Interviewer: Which surface of the target does the binder cover?

Designer: A strand and its neighbouring helices and loops on RsmD, a cyanobacterial 16S rRNA methyltransferase. All structures and binding outcomes here are computational predictions, plausible guesses rather than measurements.

Interviewer: The target reads: MIRLTGGSFRGRKIGCPKGKAVRPTTAFVRESLFSILGSGIKGCHWLDVFAGCGIVGFEALSRGAAHVVAIEKAPAHAKLIEQNREALGIAPSQHQTLIMSADDWLAQAAKPGRWQGAPFDVIWLDPPFAMDDISDWIATCLSLPHLLNPEGGVVIWEHRDQAPTMANSQAEACMFDRRHYSTASVSWFRQTP

Our 91-residue minibinder, the first template, reads: MSRKRKLRVVLDRDKDLMTVIGDPKKLKKVAKKLGAKATPDGDSLKVEGPIEEVQLVEFEDPDVNFAIQTAFLLLNPNADKVSKVEIEIEL

The two are predicted to dock like this:
């Protein structure tokens, strides 16, 4: 069980997958993340990639996000996210889980005319340790105004290595902040003018 | 010689019905995944029963999976305004 730290659901608990391969974003990292986002969370469209139990997306809604789309490859984890949504009383109109791999979602959504939702204001990435390099994924989102709002949209990547591999130079050039916490680091990206 | 195939998904909440129209080979795989609630008819497949249960199913074909998942993305935010949505993609 994991507790929400702020907003209208503060103090509520949700279920999380068991096992060493799944590590939910810590309360400290979540509090820091939303403190940095500030009022920018209000009314925003949030993409929660590698969503796990959904904690980061539910925190976003609790703090005033308008809508969350969660991407989760594992059907059992997606079912848990849905159970957590129902337990929190969140309407399906505010939070939707897509059962897809992140790579499959992006390959589809990047094609013209395929993504029919609004561009996202925040794209949150929490890939598993075993993933080598997410920088091409980040660069693709940064290049596509139908996926990432060109007016202030950000891609945010939680990663374990303090100096992770970033082979894609466009993604590296768009990084504007990196914060180090005891359990993780978080890198922030936006399209530069 | 560019001939594009289309994939269409219709969700009708009032009828508890999903209709998938497209390549019969892709539809056979959908039917196999969904079992008895899926009734194929040529280039059309009807899936009867609570459509919310389909939302929790991952389909192997990425085009089919994306189209079905996107149809729910459009239906759910508008549930108080519409009971039926349609998505069409070119493959």
């Amino acid at each position: 069980m994991i507790r929400l730290t702020g907003g209208s659901f503060r103090g509520r608990k949700i279920g999380c997958p068991k096992g060493k391969a799944v590590r939910p974003t810590t309360a400290f990292v979540r509090e820091s993340l939303f403190s940095i986002l500030g009022s920018g969370i209000k009314g925003c469209h949030w993409l929660d990639v590698f969503a796990g139990c959904g904690i980061v997306g539910f925190e976003a809604l609790s703090r005033g996000a308008a809508h969350v789309v969660a991407i989760e490859k594992a059907p059992a984890h997606a079912k848990l996210i849905e159970q957590n949504r129902e337990a929190l009383g969140i309407a399906p109109s505010q939070h939707q889980t897509l059962i897809m791999s992140a790579d499959d979602w992006l390959a589809q959504a990047a094609k013209p005319g395929r993504w029919q939702g609004a561009p996202f204001d925040v794209i949150w990435l929490d890939p598993p340790f075993a993933m080598d390099d997410i920088s091409d994924w980040i660069a693709t989102c940064l290049s596509l105004p139908h996926l990432l709002n060109p007016e202030g949209g950000v891609v945010i990547w939680e990663h374990r290595d303090q100096a992770p591999t970033m082979a894609n130079s466009q993604a590296e050039a768009c990084m504007f902040d990196r914060r180090h916490y005891s359990t993780a680091s978080v890198s922030w990206f936006r399209q530069t003018p | 010689m560019s001939r594009k195939r289309k994939l269409r998904v219709v969700l009708d909440r009032d009828k508890d019905l999903m209709t998938v129209i497209g390549d019969p080979k892709k539809l056979k795989k959908v039917a196999k995944k969904l079992g008895a609630k899926a009734t194929p008819d040529g280039d059309s497949l009807k899936v009867e029963g609570p459509i919310e249960e389909v939302q929790l199913v991952e389909f192997e074909d990425p085009d089919v999976n994306f189209a079905i998942q996107t149809a729910f993305l459009l239906l759910n935010p508008n549930a108080d305004k519409v009971s039926k949505v349609e998505i069409e993609i070119e493959l």

Mutations are always the binder's, and the residues they touch are the target's. In the binder's third helix, D63 bonds to Q108 and R114, and L73 lies against Q96 and W115. If the template acquires D63E and L73E, which way does binding move?

Designer: Downward, most likely. E63 keeps the R114 salt bridge but loses the Q108 hydrogen bond. E73 bonds to target H67, yet puts charge beside nonpolar V69 and W115, which may be costly.

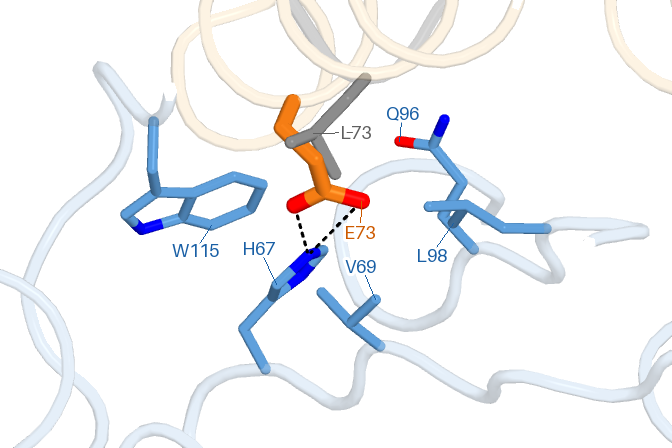
L73E near target H67, Q96 and W115, with the old side chain gray, the new orange and the target blue. Each close-up shows one of several predicted models, with close polar atoms joined by dashes; a bond that most other predictions lack is treated as absent in the text.

Interviewer: Helix residue N65 hydrogen-bonds to I99's backbone, and terminal L91 grazes R114. What are N65L and L91W likely to do?

Designer: Likely diminish binding. W91 stays peripheral, while L65 rests on M100 but has no amide for that bond, a plausible cost.

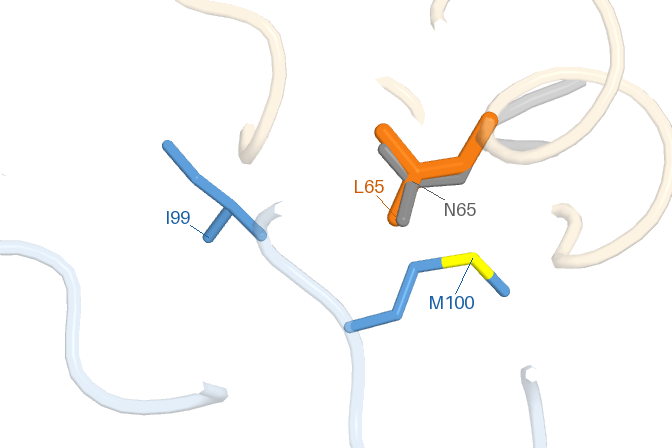
N65L near target I99 and M100.

Interviewer: Loop residue L56 leans on I99. L56A with L91N: gain, loss or wash?

Designer: A predicted loss. N91 remains marginal and A56 hardly reaches I99, suggesting alanine buries too little surface.

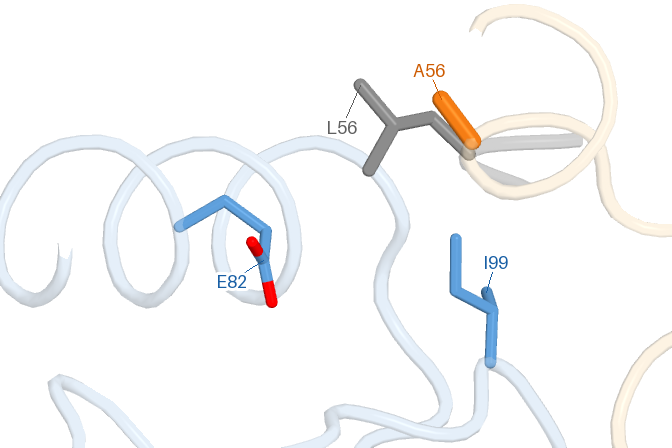
L56A near target E82 and I99.

Interviewer: Suppose L73N replaces the leucine against Q96 and W115, alongside L91A. Which direction?

Designer: Sharply downward, most likely. A91 contributes little contact, and N73 keeps Q96 but leaves W115, whose ring probably prefers a hydrophobic partner.

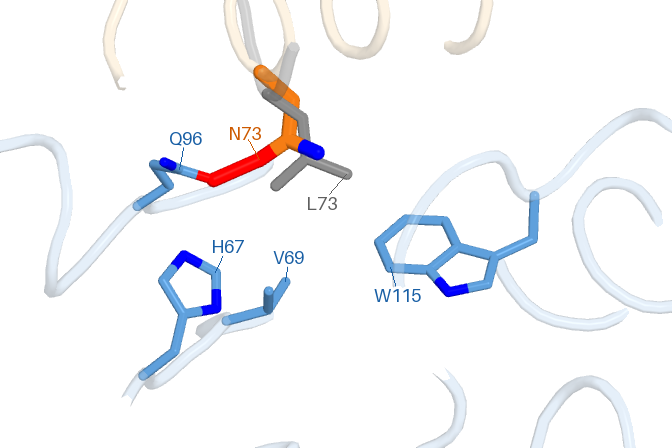
L73N near target Q96 and W115.

Interviewer: In the same helix, Q69 touches L98 and bonds to I99's backbone, while L74 meets Q116. What should Q69A and L74M do?

Designer: Likely weaken binding. M74 retains Q116, and A69 retains L98 but forfeits the hydrogen bond, the more obvious suspect.

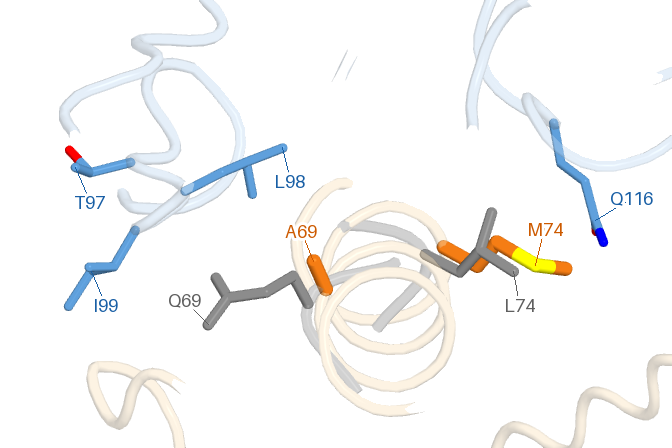
Q69A and L74M near target L98, I99 and Q116.

Interviewer: Loop residue E58 rests on I99, and helix residue P62 brushes Q108. E58S with P62N: gain, loss or wash?

Designer: A predicted gain, and this becomes the template. S58 keeps I99. N62 contacts D104 and Q108 and bonds to D104's backbone, while binder Q69 now also lies against I99 and M100. The added bond or the removed negative charge could be responsible.

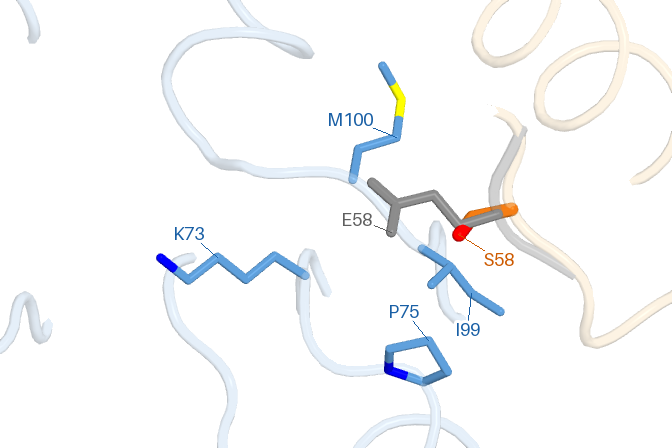
E58S near target K73, P75 and I99.

Interviewer: If that template acquires Q69E, at the glutamine spanning L98 to M100, plus L91M at the fringe?

Designer: Downward, most likely. M91 stays at the fringe. E69 keeps the backbone bond but loses its packing against I99, and a charge may sit poorly among these nonpolar residues.

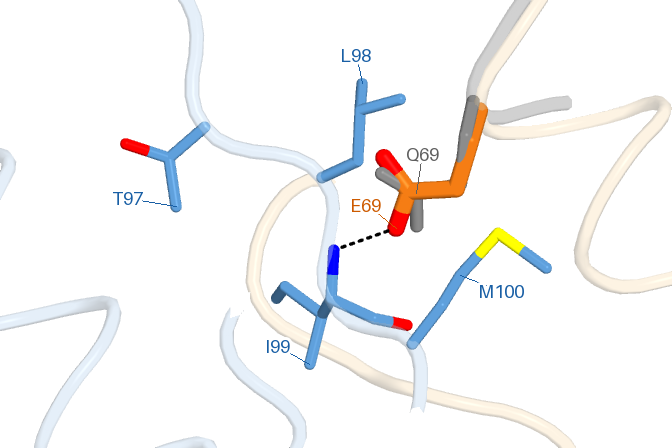
Q69E near target L98, I99 and M100.

Interviewer: Strand residue L11 has no steady target contact, and N62 holds D104 and Q108. What are L11I and N62E likely to do?

Designer: Likely diminish binding greatly, and the model finds no convincing placement. Glutamate could repel D104, though L11I might disturb the binder's fold.

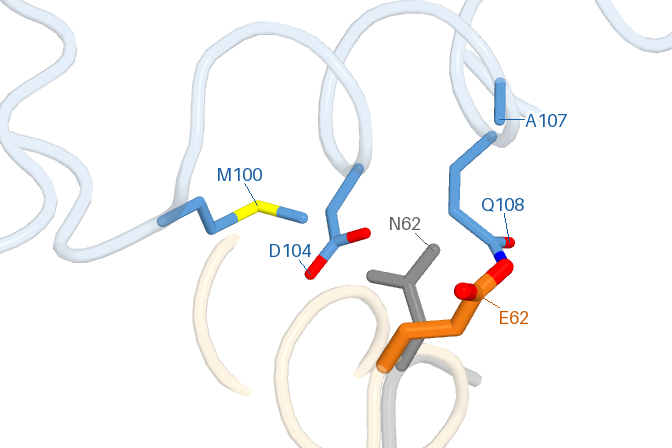
N62E near target D104 and Q108.

Interviewer: In this template L56 touches K79, and S58 touches I99. L56Y with S58R: gain, loss or wash?

Designer: A predicted gain, so both enter the template. Y56 spans K79, E82 and I99. R58 keeps I99 and reaches target K73, bonding to its backbone. Longer side chains plausibly cover more surface, though the credit can't be divided.

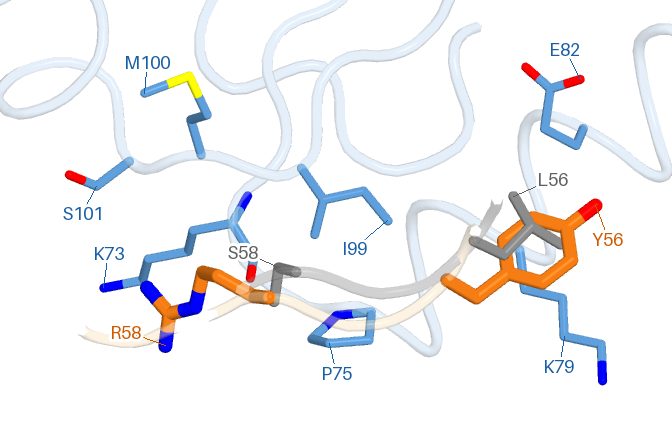
L56Y and S58R near target K73, K79, E82 and I99.

Interviewer: In the helix, F66 sits against M100, Q108 and R114, and F72 skims Q96. Where would F66S and F72H take binding?

Designer: Far downward, most likely, with no reliable bound arrangement. Serine presumably leaves a hollow where the ring was, although F72H may contribute.

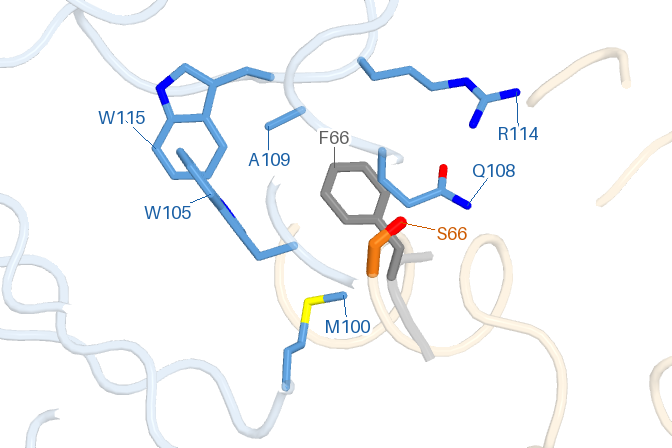
F66S, overlaid on the template's pose, near target M100, Q108 and R114.

Interviewer: N65 and Q69 both bond to I99's backbone. What should N65S and Q69L do?

Designer: Likely diminish binding greatly. S65 scarcely reaches M100, and L69 lies on L98 and M100. Both backbone bonds vanish, and hydrophobic contact apparently can't compensate.

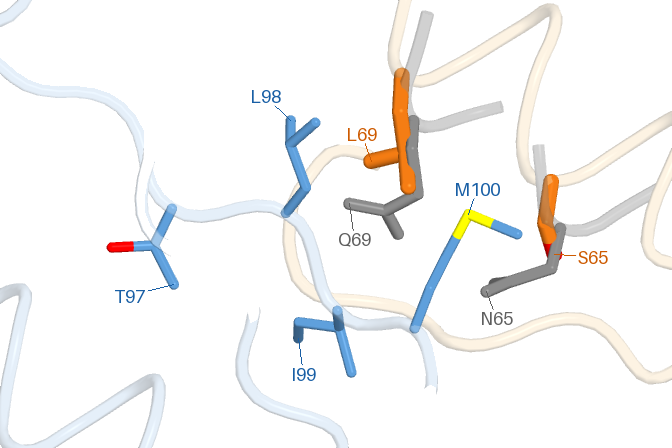
N65S and Q69L near target L98, I99 and M100.

Interviewer: F72 and L74 now only graze Q96 and Q116, respectively. F72V with L74N: gain, loss or wash?

Designer: A large predicted loss. V72 stays marginal, N74 gains a hydrogen bond to Q116, and binder R58 stops packing against target K73. The contacts don't explain so large a drop.

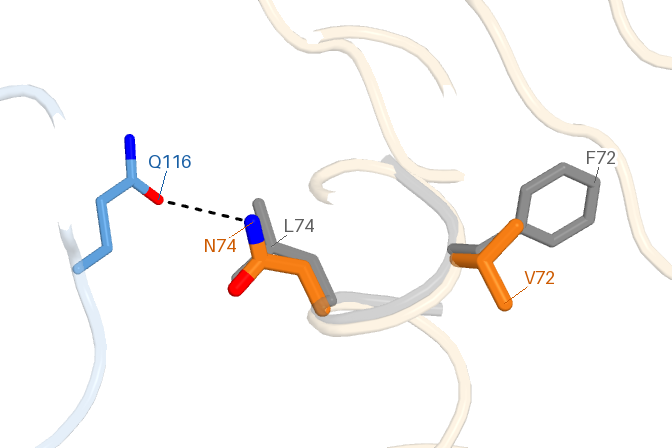
F72V and L74N, with target Q116.

Interviewer: L73 now touches Q96, L98 and W115, with a backbone bond to Q96. If this template acquires L73N, with L91E at the tail?

Designer: Downward, most likely. E91 barely engages R114, and N73 loses W115 and the Q96 bond. Again, a polar residue seems to suit this spot less than leucine.

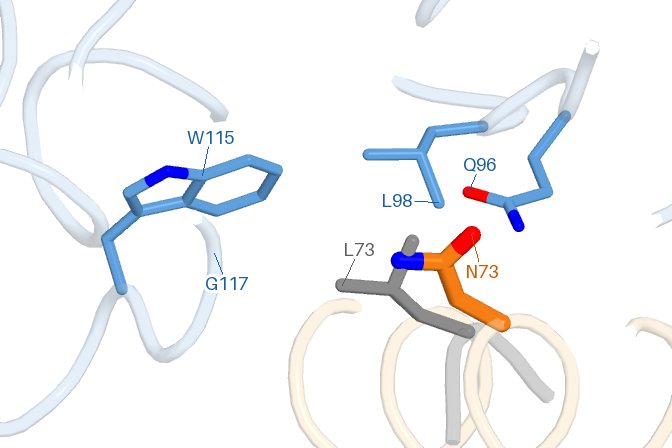
L73N near target Q96, L98 and W115.

Interviewer: Y56 covers K79, E82 and I99, and F66 covers M100, Q108 and R114. What are Y56L and F66Q likely to do?

Designer: Likely diminish binding greatly, leaving no trustworthy pose. Earlier templates tolerated L56, so suspicion falls mainly on losing the ring at 66.

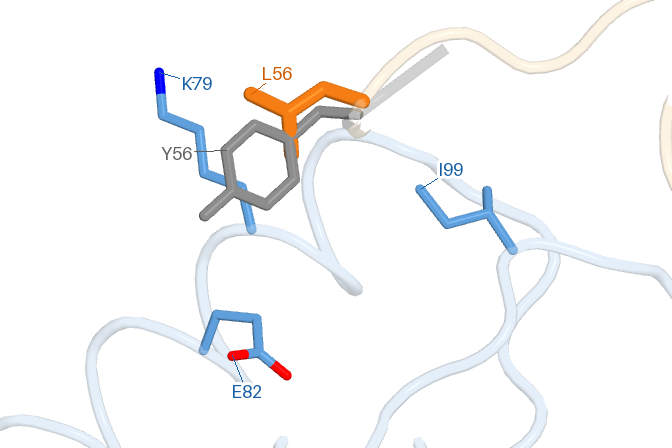
Y56L, overlaid on the template's pose, near target K79, E82 and I99.

Interviewer: Q55, in the second helix, brushes I99 beside that same tyrosine. Q55V with Y56E: gain, loss or wash?

Designer: A large predicted loss, with the binder's placement uncertain. Glutamate gives up the ring and may repel E82, but valine could also unsettle the helix.

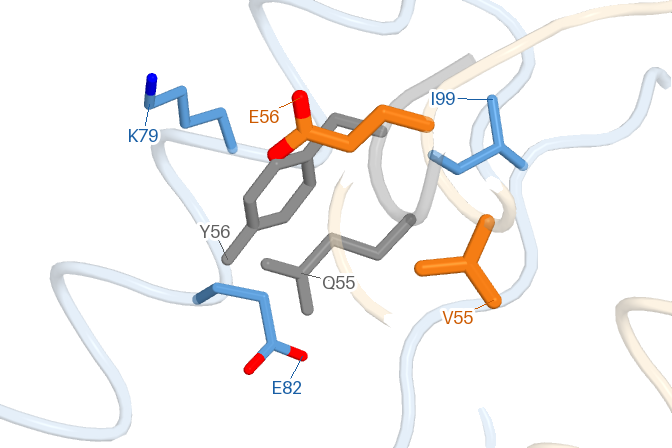
Q55V and Y56E near target K79, E82 and I99.

Interviewer: R58 bonds to target K73's backbone, and N65 to I99's. Which way would R58Y and N65W move binding?

Designer: Far downward, most likely. W65 keeps the backbone bond and lies on I99 and M100, but Y58 loses K73, and binder Y56 slips off K79 and I99. The bulky rings may displace their neighbours.

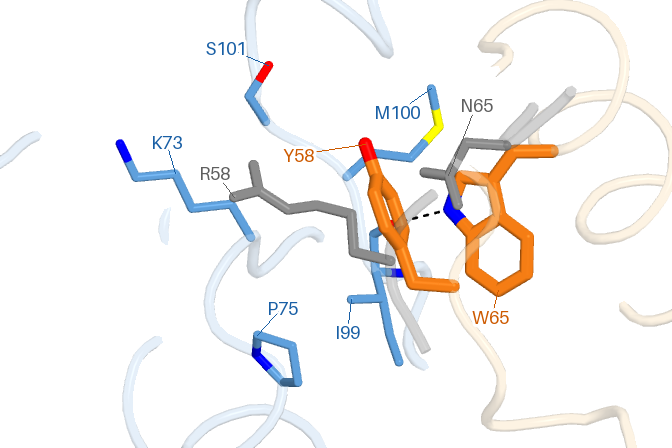
R58Y and N65W near target K73, I99 and M100.

Interviewer: Which design comes out best overall?

Designer: The template from round nine, carrying L56Y, E58R and P62N relative to the start. It has a confidently modelled interface and far better predicted binding: MSRKRKLRVVLDRDKDLMTVIGDPKKLKKVAKKLGAKATPDGDSLKVEGPIEEVQYVRFEDNDVNFAIQTAFLLLNPNADKVSKVEIEIEL

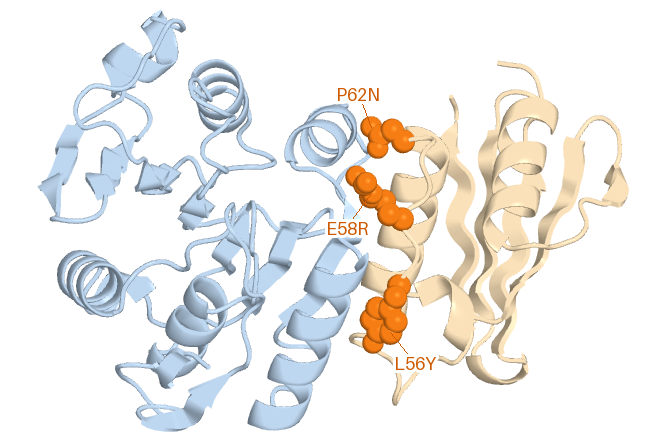
The final complex, target pale blue and binder pale orange, with changed side chains as orange spheres.

Interviewer: So what does this target want?

Designer: The predictions favor neutral amides at binder positions 65 and 69 to bond to target I99's backbone, and at 62 for D104's. They favor phenylalanine at 66 against M100 and R114, and leucine at 73 against L98 and W115. In the loop, tyrosine at 56 and arginine at 58 extend coverage to target K79, E82 and K73.

They disfavor acids at 56, 62, 69 and 73, polar replacements at 66 and 73, and paired bulky rings at 58 and 65. Binder F72 and L74 seem worth keeping despite their light contact, and no round changing 91 helps. Since every round pairs mutations, each individual preference remains an inference.